# An antibody Fv interface with isomaltosyltransferase

A tryptophan set in a loop is the most distinctive residue of this site on isomaltosyltransferase (ctsY) from Sporosarcina globispora. It shares the surface with acidic side chains, small polar residues and a few aliphatic ones. The binder is an antibody Fv. All structures and effects on binding described here come from computation rather than experiment.

Target sequence, which may be one domain of the enzyme: VEYEAEFGVQSGVSTNTNHAGYTGTGFVDGFETLGDNVAFDVSVKAAGTYTMKVRYSSGAGNGSRAIYVNNTKVTDLALPQTTSWDTWGTATFSVSLSTGLNTVKVSYDGTSSLGINFDNIAIV

Starting design: VH: EVQLVESGGGLVQPGRSLRLSCAASGFTFDDYAIHWVRLAPGKGLEWVSGISWDSGSIGYADSVKGRFTISRDNAKNSLYLQMNSLRAEDTALYYCAKDREWRRESYAFDVWGQGTTVTVSS VL: QSVVTQPPSASGSLGQSVTISCTGTSSDVGGYNYVSWYQQHPGKAPKLMIFYVSKRPSGVPDRFSGSKSGNTASLTVSGLQAEDEADYYCSSYAGSNLVFGGGTKLTVL

In silico complex, binder last:
């Protein structure tokens, strides 16, 4: 299941379409201020460890974003440099999810770096 | 300490050419897109041209396309605008302006020069 | 051809609020969030006041705020002070170009 960034709950960020290759109707950028994020309601049938992936572009260098689940930070996700701002990569992480609804956030916090373009997040 | 200084403006007749320069200091020039923006009396600001940090992306306003050429020399921390076939409507104060984003175009200009005046008149 | 429209003038009294509009289309202001606002005093270079629709650069007072609804971006200047009297320009990415509005002369009464 893919969750498009532009349909997530956006805080301090916004949808753009000026770089080709995104899925859905756009991508999200504007991670400028601490706490800027996109949040998703992720529902699973069983509690457990899940592999999730982020599709992104990081044309300037090796970036990072914090991942929060149910308001608890679970990792600083590395987002290795992509060849250009029109090239998209994927980064994966493991996360423990509770049965039913979980709030997953891709966030710019004090350990995050660089601007990135965020396309979608998915359970692998 | 971050500065952009334009030069090369002057009075020229229509049809002639001028080359503007913009010298950058106080920042890593080859990490930022740089743009030319002009201010004409009664017309306000108008974007003229932009060039990415590595010259891989170049844009021109329709009003200057085919007549103006933007270039940069990252070794000399310099931006250039070659203006050919000048017209009266090119009369303006020409600014160079730095995009705020490191190796990314946000089209928001955080540092501007003081401008250099180009007057095209018979 | 992309055109972004601003009122040619706006005014407000000291301490009050004023809002300047910047109206484009779905191909510029409505379609992208690369919307900026610049303040320009006579004889000075433009100064970036707002970028990315609503973000404020370091050093810009929080009485300057930006927003967007549909194809219209807005700059709000609250608690007006004499030094706010200046020309204000919006700009928007427009696909292959950057476009500026025509400018608004703000007078503080």
């Amino acid at each position: 299941v893919e969750y498009e960034a532009e349909f997530g709950v956006q805080s301090g960020v916004s949808t753009n379409t000026n770089h080709a290759g995104y899925t859905g109707t756009g991508f999200v950028d504007g991670f400028e201020t601490l706490g800027d994020n996109v949040a998703f309601d992720v529902s699973v049938k069983a509690a457990g460890t899940y592999t999730m992936k982020v599709r992104y572009s990081s044309g300037a260098g090796n970036g990072s974003r914090a991942i929060y689940v149910n308001n608890t930070k679970v990792t600083d996700l590395a987002l290795p440099q992509t060849t250009s701002w029109d090239t998209w990569g994927t980064a994966t992480f493991s996360v423990s999810l509770s049965t039913g609804l979980n709030t997953v956030k891709v966030s710019y916090d004090g350990t995050s770096s660089l601007g990135i373009n965020f396309d979608n997040i998915a359970i692998v | 300490e971050v500065q952009l200084v334009e030069s090369g403006g002057g009075l020229v007749q229509p049809g002639r050419s001028l080359r503007l320069s913009c010298a950058a200091s106080g920042f890593t020039f080859d990490d930022y897109a740089i743009h030319w923006v002009r201010l004409a009396p009664g017309k306000g600001l108008e974007w003229v041209s932009g060039i990415s940090w590595d010259s891989g992306s170049i844009g021109y306003a329709d009003s200057v396309k085919g007549r103006f050429t933007i270039s940069r020399d990252n070794a000399k921390n310099s931006l250039y605008l070659q203006m050919n076939s000048l017209r009266a409507e090119d009369t303006a104060l020409y600014y160079c302006a730095k995009d705020r984003e490191w190796r990314r175009e946000s089209y928001a200009f955080d540092v501007w020069g003081q401008g250099t005046t180009v007057t095209v008149s018979s | 051809q992309s055109v972004v429209t601003q009122p040619p003038s706006a005014s407000g009294s000291l301490g009050q609020s004023v809002t300047i509009s910047c109206t484009g289309t779905s191909s510029d202001v409505g379609g992208y969030n690369y919307v900026s606002w610049y303040q320009q005093h006579p004889g000075k270079a433009p100064k970036l006041m707002i970028f990315y629709v609503s973000k404020r650069p370091s050093g810009v007072p929080d009485r300057f705020s930006g927003s967007k609804s549909g194809n219209t971006a807005s700059l709000t200047v609250s608690g007006l002070q004499a030094e706010d009297e200046a020309d204000y320009y919006c700009s928007s990415y427009a696909g292959s170009n950057l476009v500026f509005g025509g400018g608004t002369k703000l007078t503080v009464l």

Numbering is sequential along each chain and follows no antibody convention. Binder residues are labelled heavy-chain or light-chain, and unlabelled residues belong to the target.

In the starting model, heavy-chain residues 100 to 104 of CDR-H3 meet Asp29, Glu32, Ala60, Trp85, Leu114 and Asn117, while heavy-chain Trp53 of CDR-H2 also rests on Trp85. The light chain gathers tyrosines around Asn18 and reaches Gly12, Gly30 and Asp36 through CDR-L2. Each candidate carries one substitution and is compared with the parent, meaning the best design up to that point.

## The basic residues of CDR-H3

Heavy-chain R104F is predicted to impair binding severely. The parent's arginine forms a salt bridge with Asp29, lies against Trp85 and hydrogen-bonds to Asn117. With phenylalanine, the Fv has no reliable placement on the target. A phenyl ring could in principle pack against tryptophan, but it offers neither a charge nor a hydrogen-bond donor, which probably accounts for the loss.

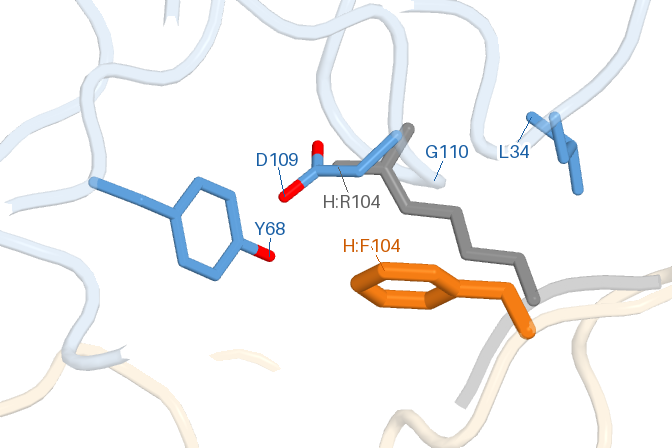
Heavy-chain R104F, with the parent overlaid on the candidate's pose, showing the old side chain in gray, the new one in orange and target Leu34, Tyr68, Asp109 and Gly110 in blue. Only one of the repeated predictions is pictured each time, with dashes for its possible hydrogen bonds; the description keeps to bonds found in a majority of the models.

The next candidate, heavy-chain R100K, is predicted to impair binding and is set aside. Lysine keeps the salt bridge that arginine makes with Glu32. Elsewhere, light-chain Lys55 gains a hydrogen bond to the Gly30 backbone, and light-chain Tyr93 loses its packing against Asn18. The broader guanidinium group may suit Glu32 better, although the contacts do not establish a cause.

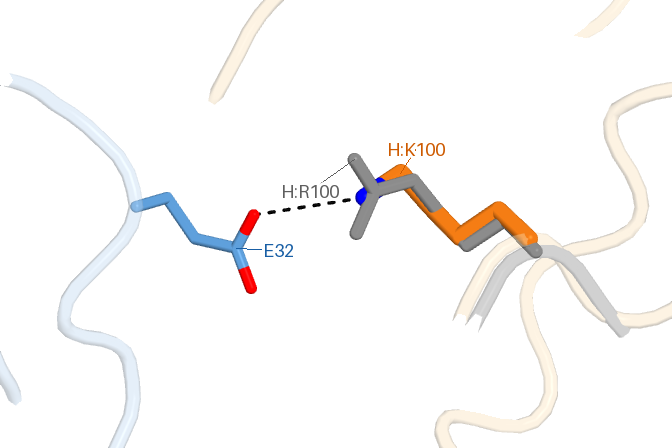
Heavy-chain R100K beside target Glu32.

For heavy-chain R104W, the prediction is a large impairment of binding. Arginine's links to Asp29, Trp85 and Asn117 give way to a complex too uncertain to interpret. Tryptophan can donate a hydrogen bond, but like phenylalanine it is bulky, rigid and neutral, and it presumably leaves Asp29 without its countercharge.

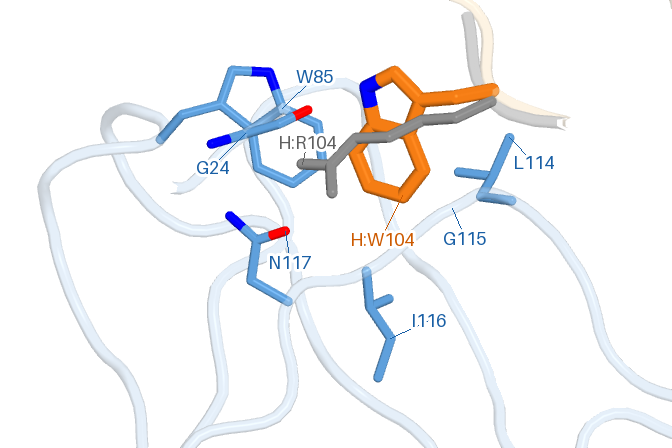
Heavy-chain R104W, with the parent overlaid on the candidate's pose and target Trp85, Leu114, Gly115, Ile116 and Asn117 drawn.

Heavy-chain R104K is predicted to improve binding, and this candidate becomes the parent. Lysine preserves the Asp29 salt bridge, the Trp85 packing and the Asn117 hydrogen bond, and it also fits against Gly115. Light-chain Tyr34 now packs against Asp29, and light-chain Lys55 against Gly12, with a new hydrogen bond to the Gly30 backbone. Light-chain Asn33 gives up its hydrogen bond to Ser14. Together, the variants at this position suggest a need for a flexible cation, with the slimmer lysine fitting best.

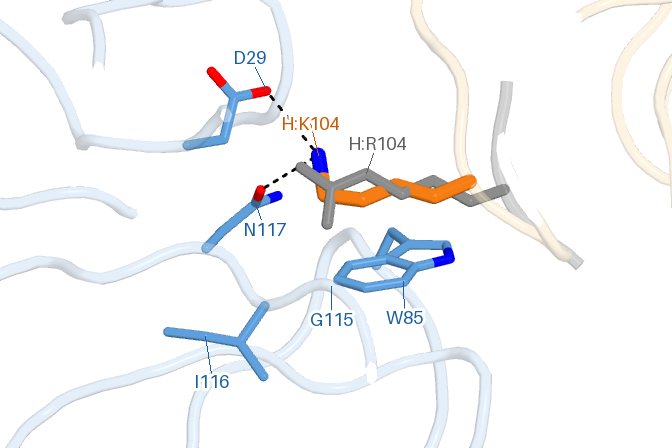
Heavy-chain R104K among target Asp29, Trp85, Gly115, Ile116 and Asn117.

## CDR-L1 at Asn18

Light-chain Y32T is predicted to impair binding greatly, so tyrosine stays. Its ring lies against Asn18 in the parent, whereas the threonine candidate cannot be positioned with confidence. An aromatic ring offers a broad face to a flat amide, and a short, branched side chain probably cannot span the same distance.

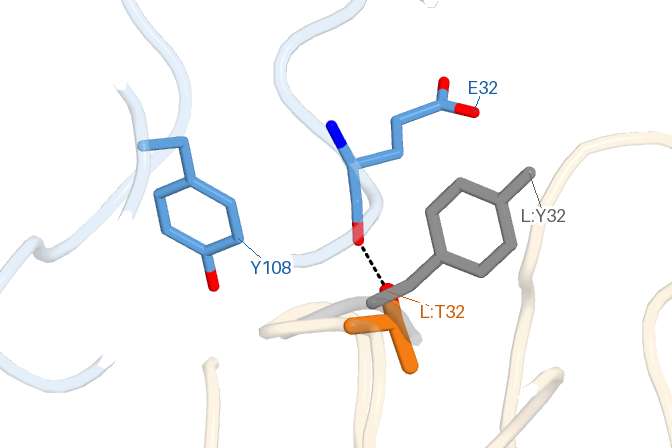
Light-chain Y32T, with the parent overlaid on the candidate's pose and target Glu32 and Tyr108 drawn.

## CDR-H3 beside Glu32

Heavy-chain E101F leaves predicted binding essentially unchanged and is not kept. The parent's glutamate sits close to Glu32, putting like charges together. Phenylalanine removes that pairing and packs against Glu32 and Gly115. Light-chain Tyr32 gains contact with Thr17, while light-chain Tyr52 loses its packing on Glu32. The exchange looks favorable, and the contacts do not explain why it brings no benefit.

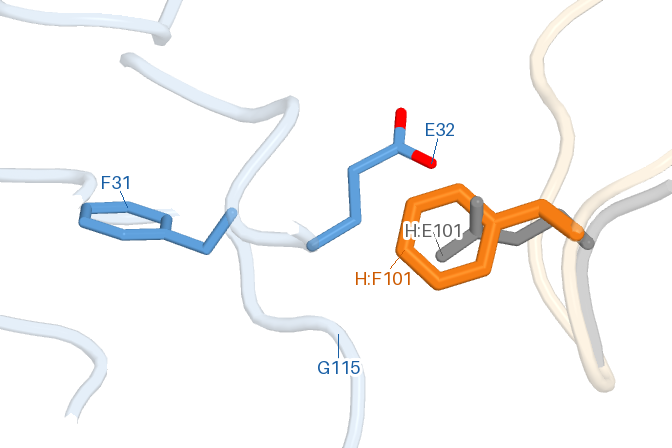
Heavy-chain E101F with target Phe31, Glu32 and Gly115.

With heavy-chain E101M, binding is predicted to stay about level with the parent, which is retained. Methionine replaces the like-charge pairing with packing against Glu32, but light-chain Phe51 loses its own contact with that residue. Removing the negative charge is apparently not sufficient.

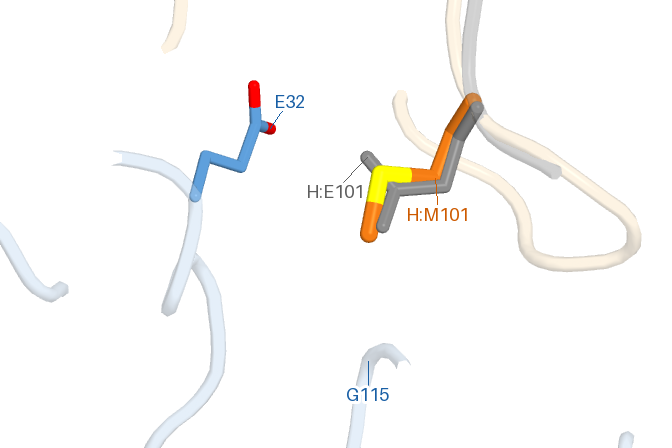
Heavy-chain E101M with target Glu32 and Gly115.

The substitution heavy-chain E101W is predicted to improve binding and is carried forward. In place of an acid facing an acid, tryptophan hydrogen-bonds to Glu32 and covers Asp29 and Gly30. Light-chain Tyr52 trades its contact with Glu32 for packing against Val13 and Ser14 and a hydrogen bond to the Ser14 backbone. The likely advantage is that indole combines a large surface with an NH donor for the carboxylate, which neither phenylalanine nor methionine supplies.

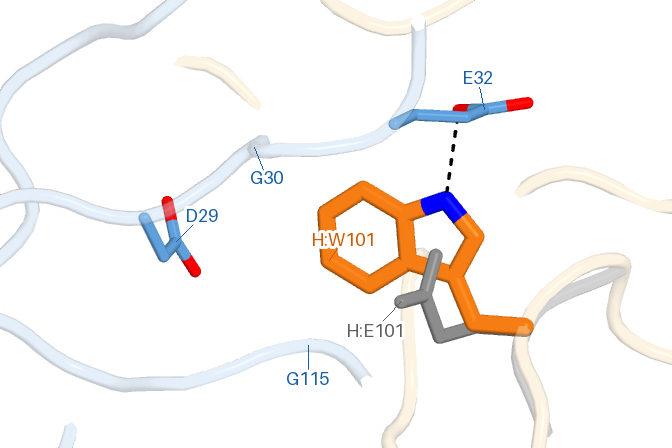
Heavy-chain E101W with target Asp29, Gly30, Glu32 and Gly115.

## CDR-L2 at Asp36

Light-chain K55Q is predicted to impair binding sharply, and the parent stands. Lysine forms a salt bridge with Asp36, touches Gly12 and hydrogen-bonds to the backbones of Gly12 and Gly30. The glutamine candidate yields no dependable binding geometry. Although glutamine can donate hydrogen bonds, it is shorter and uncharged, so it probably cannot tie these separate stretches of the target together.

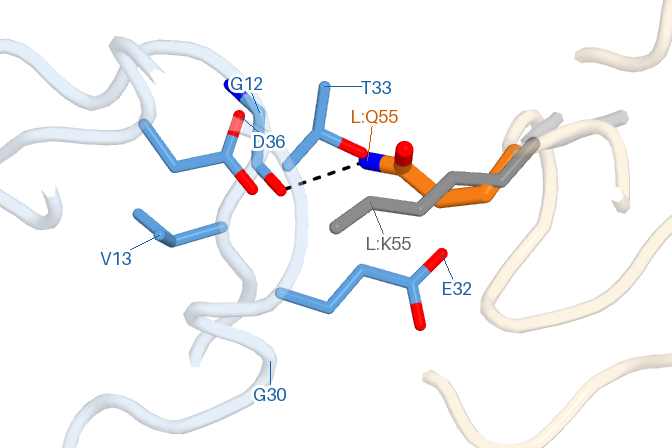
Light-chain K55Q with target Gly12, Gly30, Glu32, Thr33 and Asp36.

## CDR-H3 at Ala60 and Leu114

Heavy-chain W102K has little effect on predicted binding and is not adopted. Tryptophan rests on Ala60 and Leu114, and lysine holds only Leu114, presumably through its methylene chain. Heavy-chain Trp53 shifts its packing from Trp85 to Ala60, and heavy-chain Arg103 exchanges its backbone hydrogen bond to Trp85 for a bond to the Ala60 backbone. Heavy-chain Lys104 adds packing against Asp29, while light-chain Tyr52 loses a hydrogen bond to the Gly30 backbone. These gains and losses may roughly cancel.

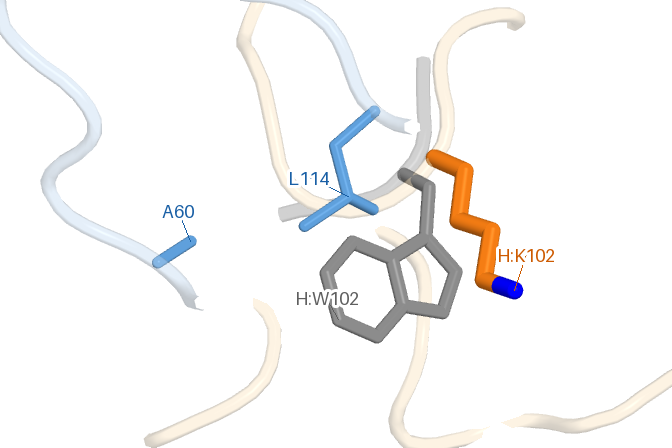
Heavy-chain W102K with target Ala60 and Leu114.

The candidate bearing heavy-chain W102S is predicted to impair binding and is dropped. Serine only grazes Ala60 and lacks tryptophan's contact with Leu114. Heavy-chain Trp101 and heavy-chain Lys104 gain packing against Glu32 and Asp29, respectively, and a hydrogen bond to Asn16 passes from light-chain Tyr34 to light-chain Tyr52. Since lysine is tolerated, the likely fault is too little nonpolar reach toward Leu114.

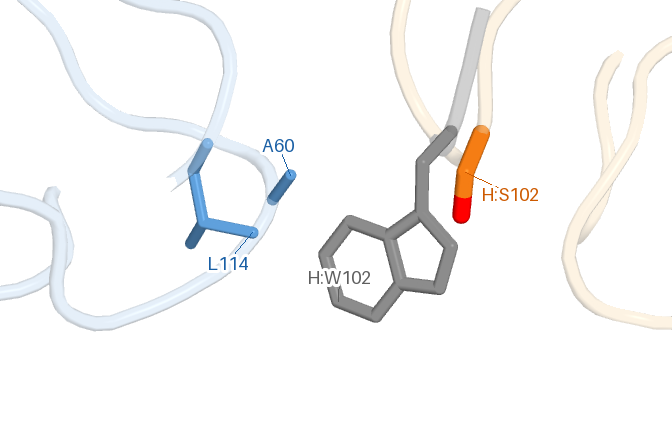
Heavy-chain W102S with target Ala60 and Leu114.

Heavy-chain W102Y is predicted to improve binding, making this candidate the parent. Tyrosine packs against Ala60 and Leu114 just as tryptophan does, and no contacts change elsewhere. The smaller ring may sit more comfortably on this patch, but the contacts alone do not account for the gain.

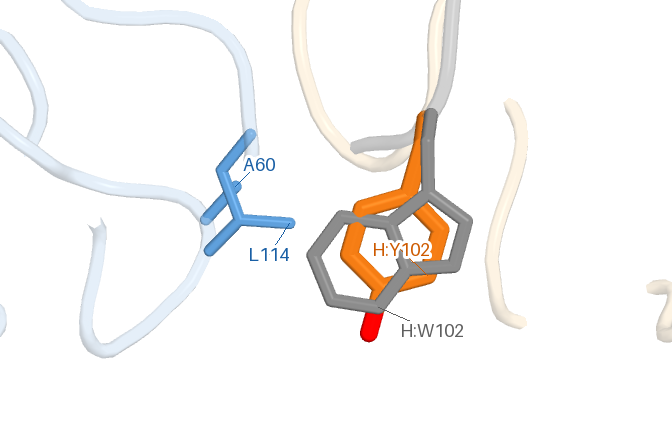
Heavy-chain W102Y with target Ala60 and Leu114.

## The light-chain framework and CDR-H2

Predicted binding is much the same after light-chain F51H, and the parent is kept. This framework phenylalanine lies against Glu32, which histidine only brushes. Heavy-chain Trp101 and light-chain Lys55 now pack against Glu32, the latter also forming a salt bridge, while light-chain Tyr52 loses its hydrogen bond to the Gly30 backbone. The neighbors seem to make up for the weakened contact.

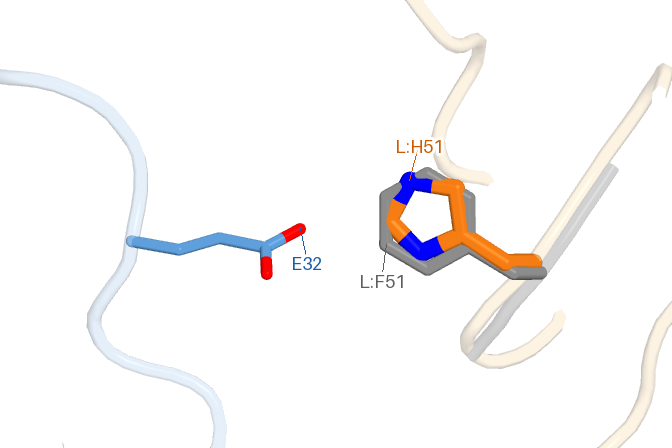
Light-chain F51H beside target Glu32.

Heavy-chain W53M is predicted to impair binding and is not retained. The parent's CDR-H2 tryptophan packs against Trp85, whereas methionine finds no persistent partner on the target. A flexible thioether is probably a poor replacement for a broad, rigid ring in this aromatic pairing.

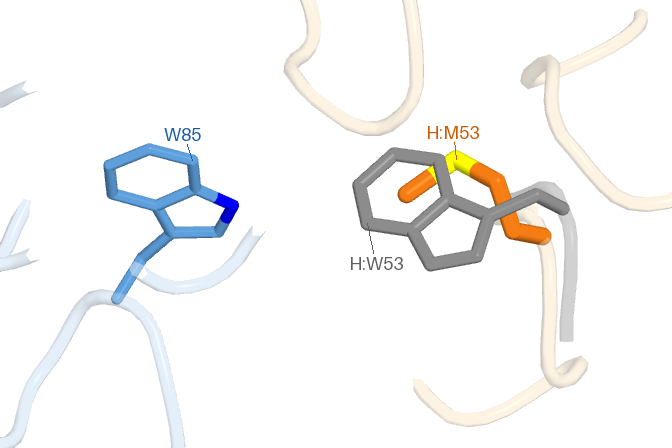
Heavy-chain W53M beside target Trp85.

## The interface as a whole

The best design overall combines heavy-chain E101W, W102Y and R104K with an unchanged light chain. It is predicted to bind far better than the starting design, and its interface is modelled with confidence.

Final design: VH: EVQLVESGGGLVQPGRSLRLSCAASGFTFDDYAIHWVRLAPGKGLEWVSGISWDSGSIGYADSVKGRFTISRDNAKNSLYLQMNSLRAEDTALYYCAKDRWYRKESYAFDVWGQGTTVTVSS VL: QSVVTQPPSASGSLGQSVTISCTGTSSDVGGYNYVSWYQQHPGKAPKLMIFYVSKRPSGVPDRFSGSKSGNTASLTVSGLQAEDEADYYCSSYAGSNLVFGGGTKLTVL

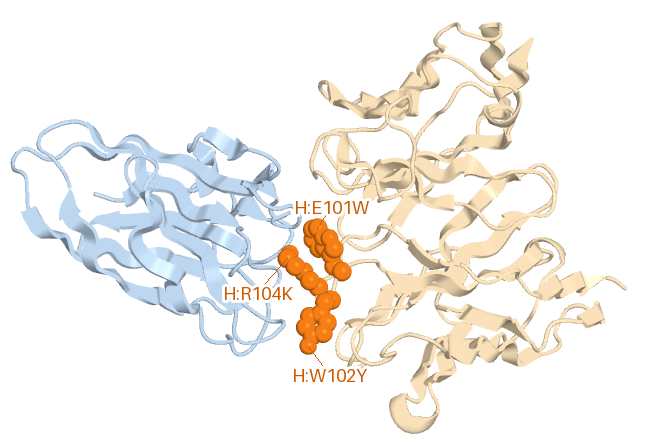
The whole final complex, with the target in pale blue, the binder in pale orange and the side chains that differ from the start as orange spheres.

The predictions favor a well-fitted cation for each acidic residue of the site: arginine at heavy-chain 100 for Glu32, lysine at heavy-chain 104 for Asp29, and lysine at light-chain 55 for Asp36. Arginine and lysine are not interchangeable, since the preference reverses between the heavy-chain positions.

Around these charges, the predictions favor aromatic rings. These are tryptophan at heavy-chain 101 to hydrogen-bond to Glu32, tyrosine at heavy-chain 102 over Ala60 and Leu114, tryptophan at heavy-chain 53 against Trp85, and tyrosine at light-chain 32 against Asn18. Light-chain 51 accepts phenylalanine or histidine. Light-chain Tyr34 and light-chain Tyr52 supply packing and hydrogen bonds around Asp29, though no candidate tests them.

The models argue against aromatic bulk at heavy-chain 104, loss of the charge at light-chain 55, short side chains at light-chain 32 or heavy-chain 102, and methionine in place of the ring at heavy-chain 53.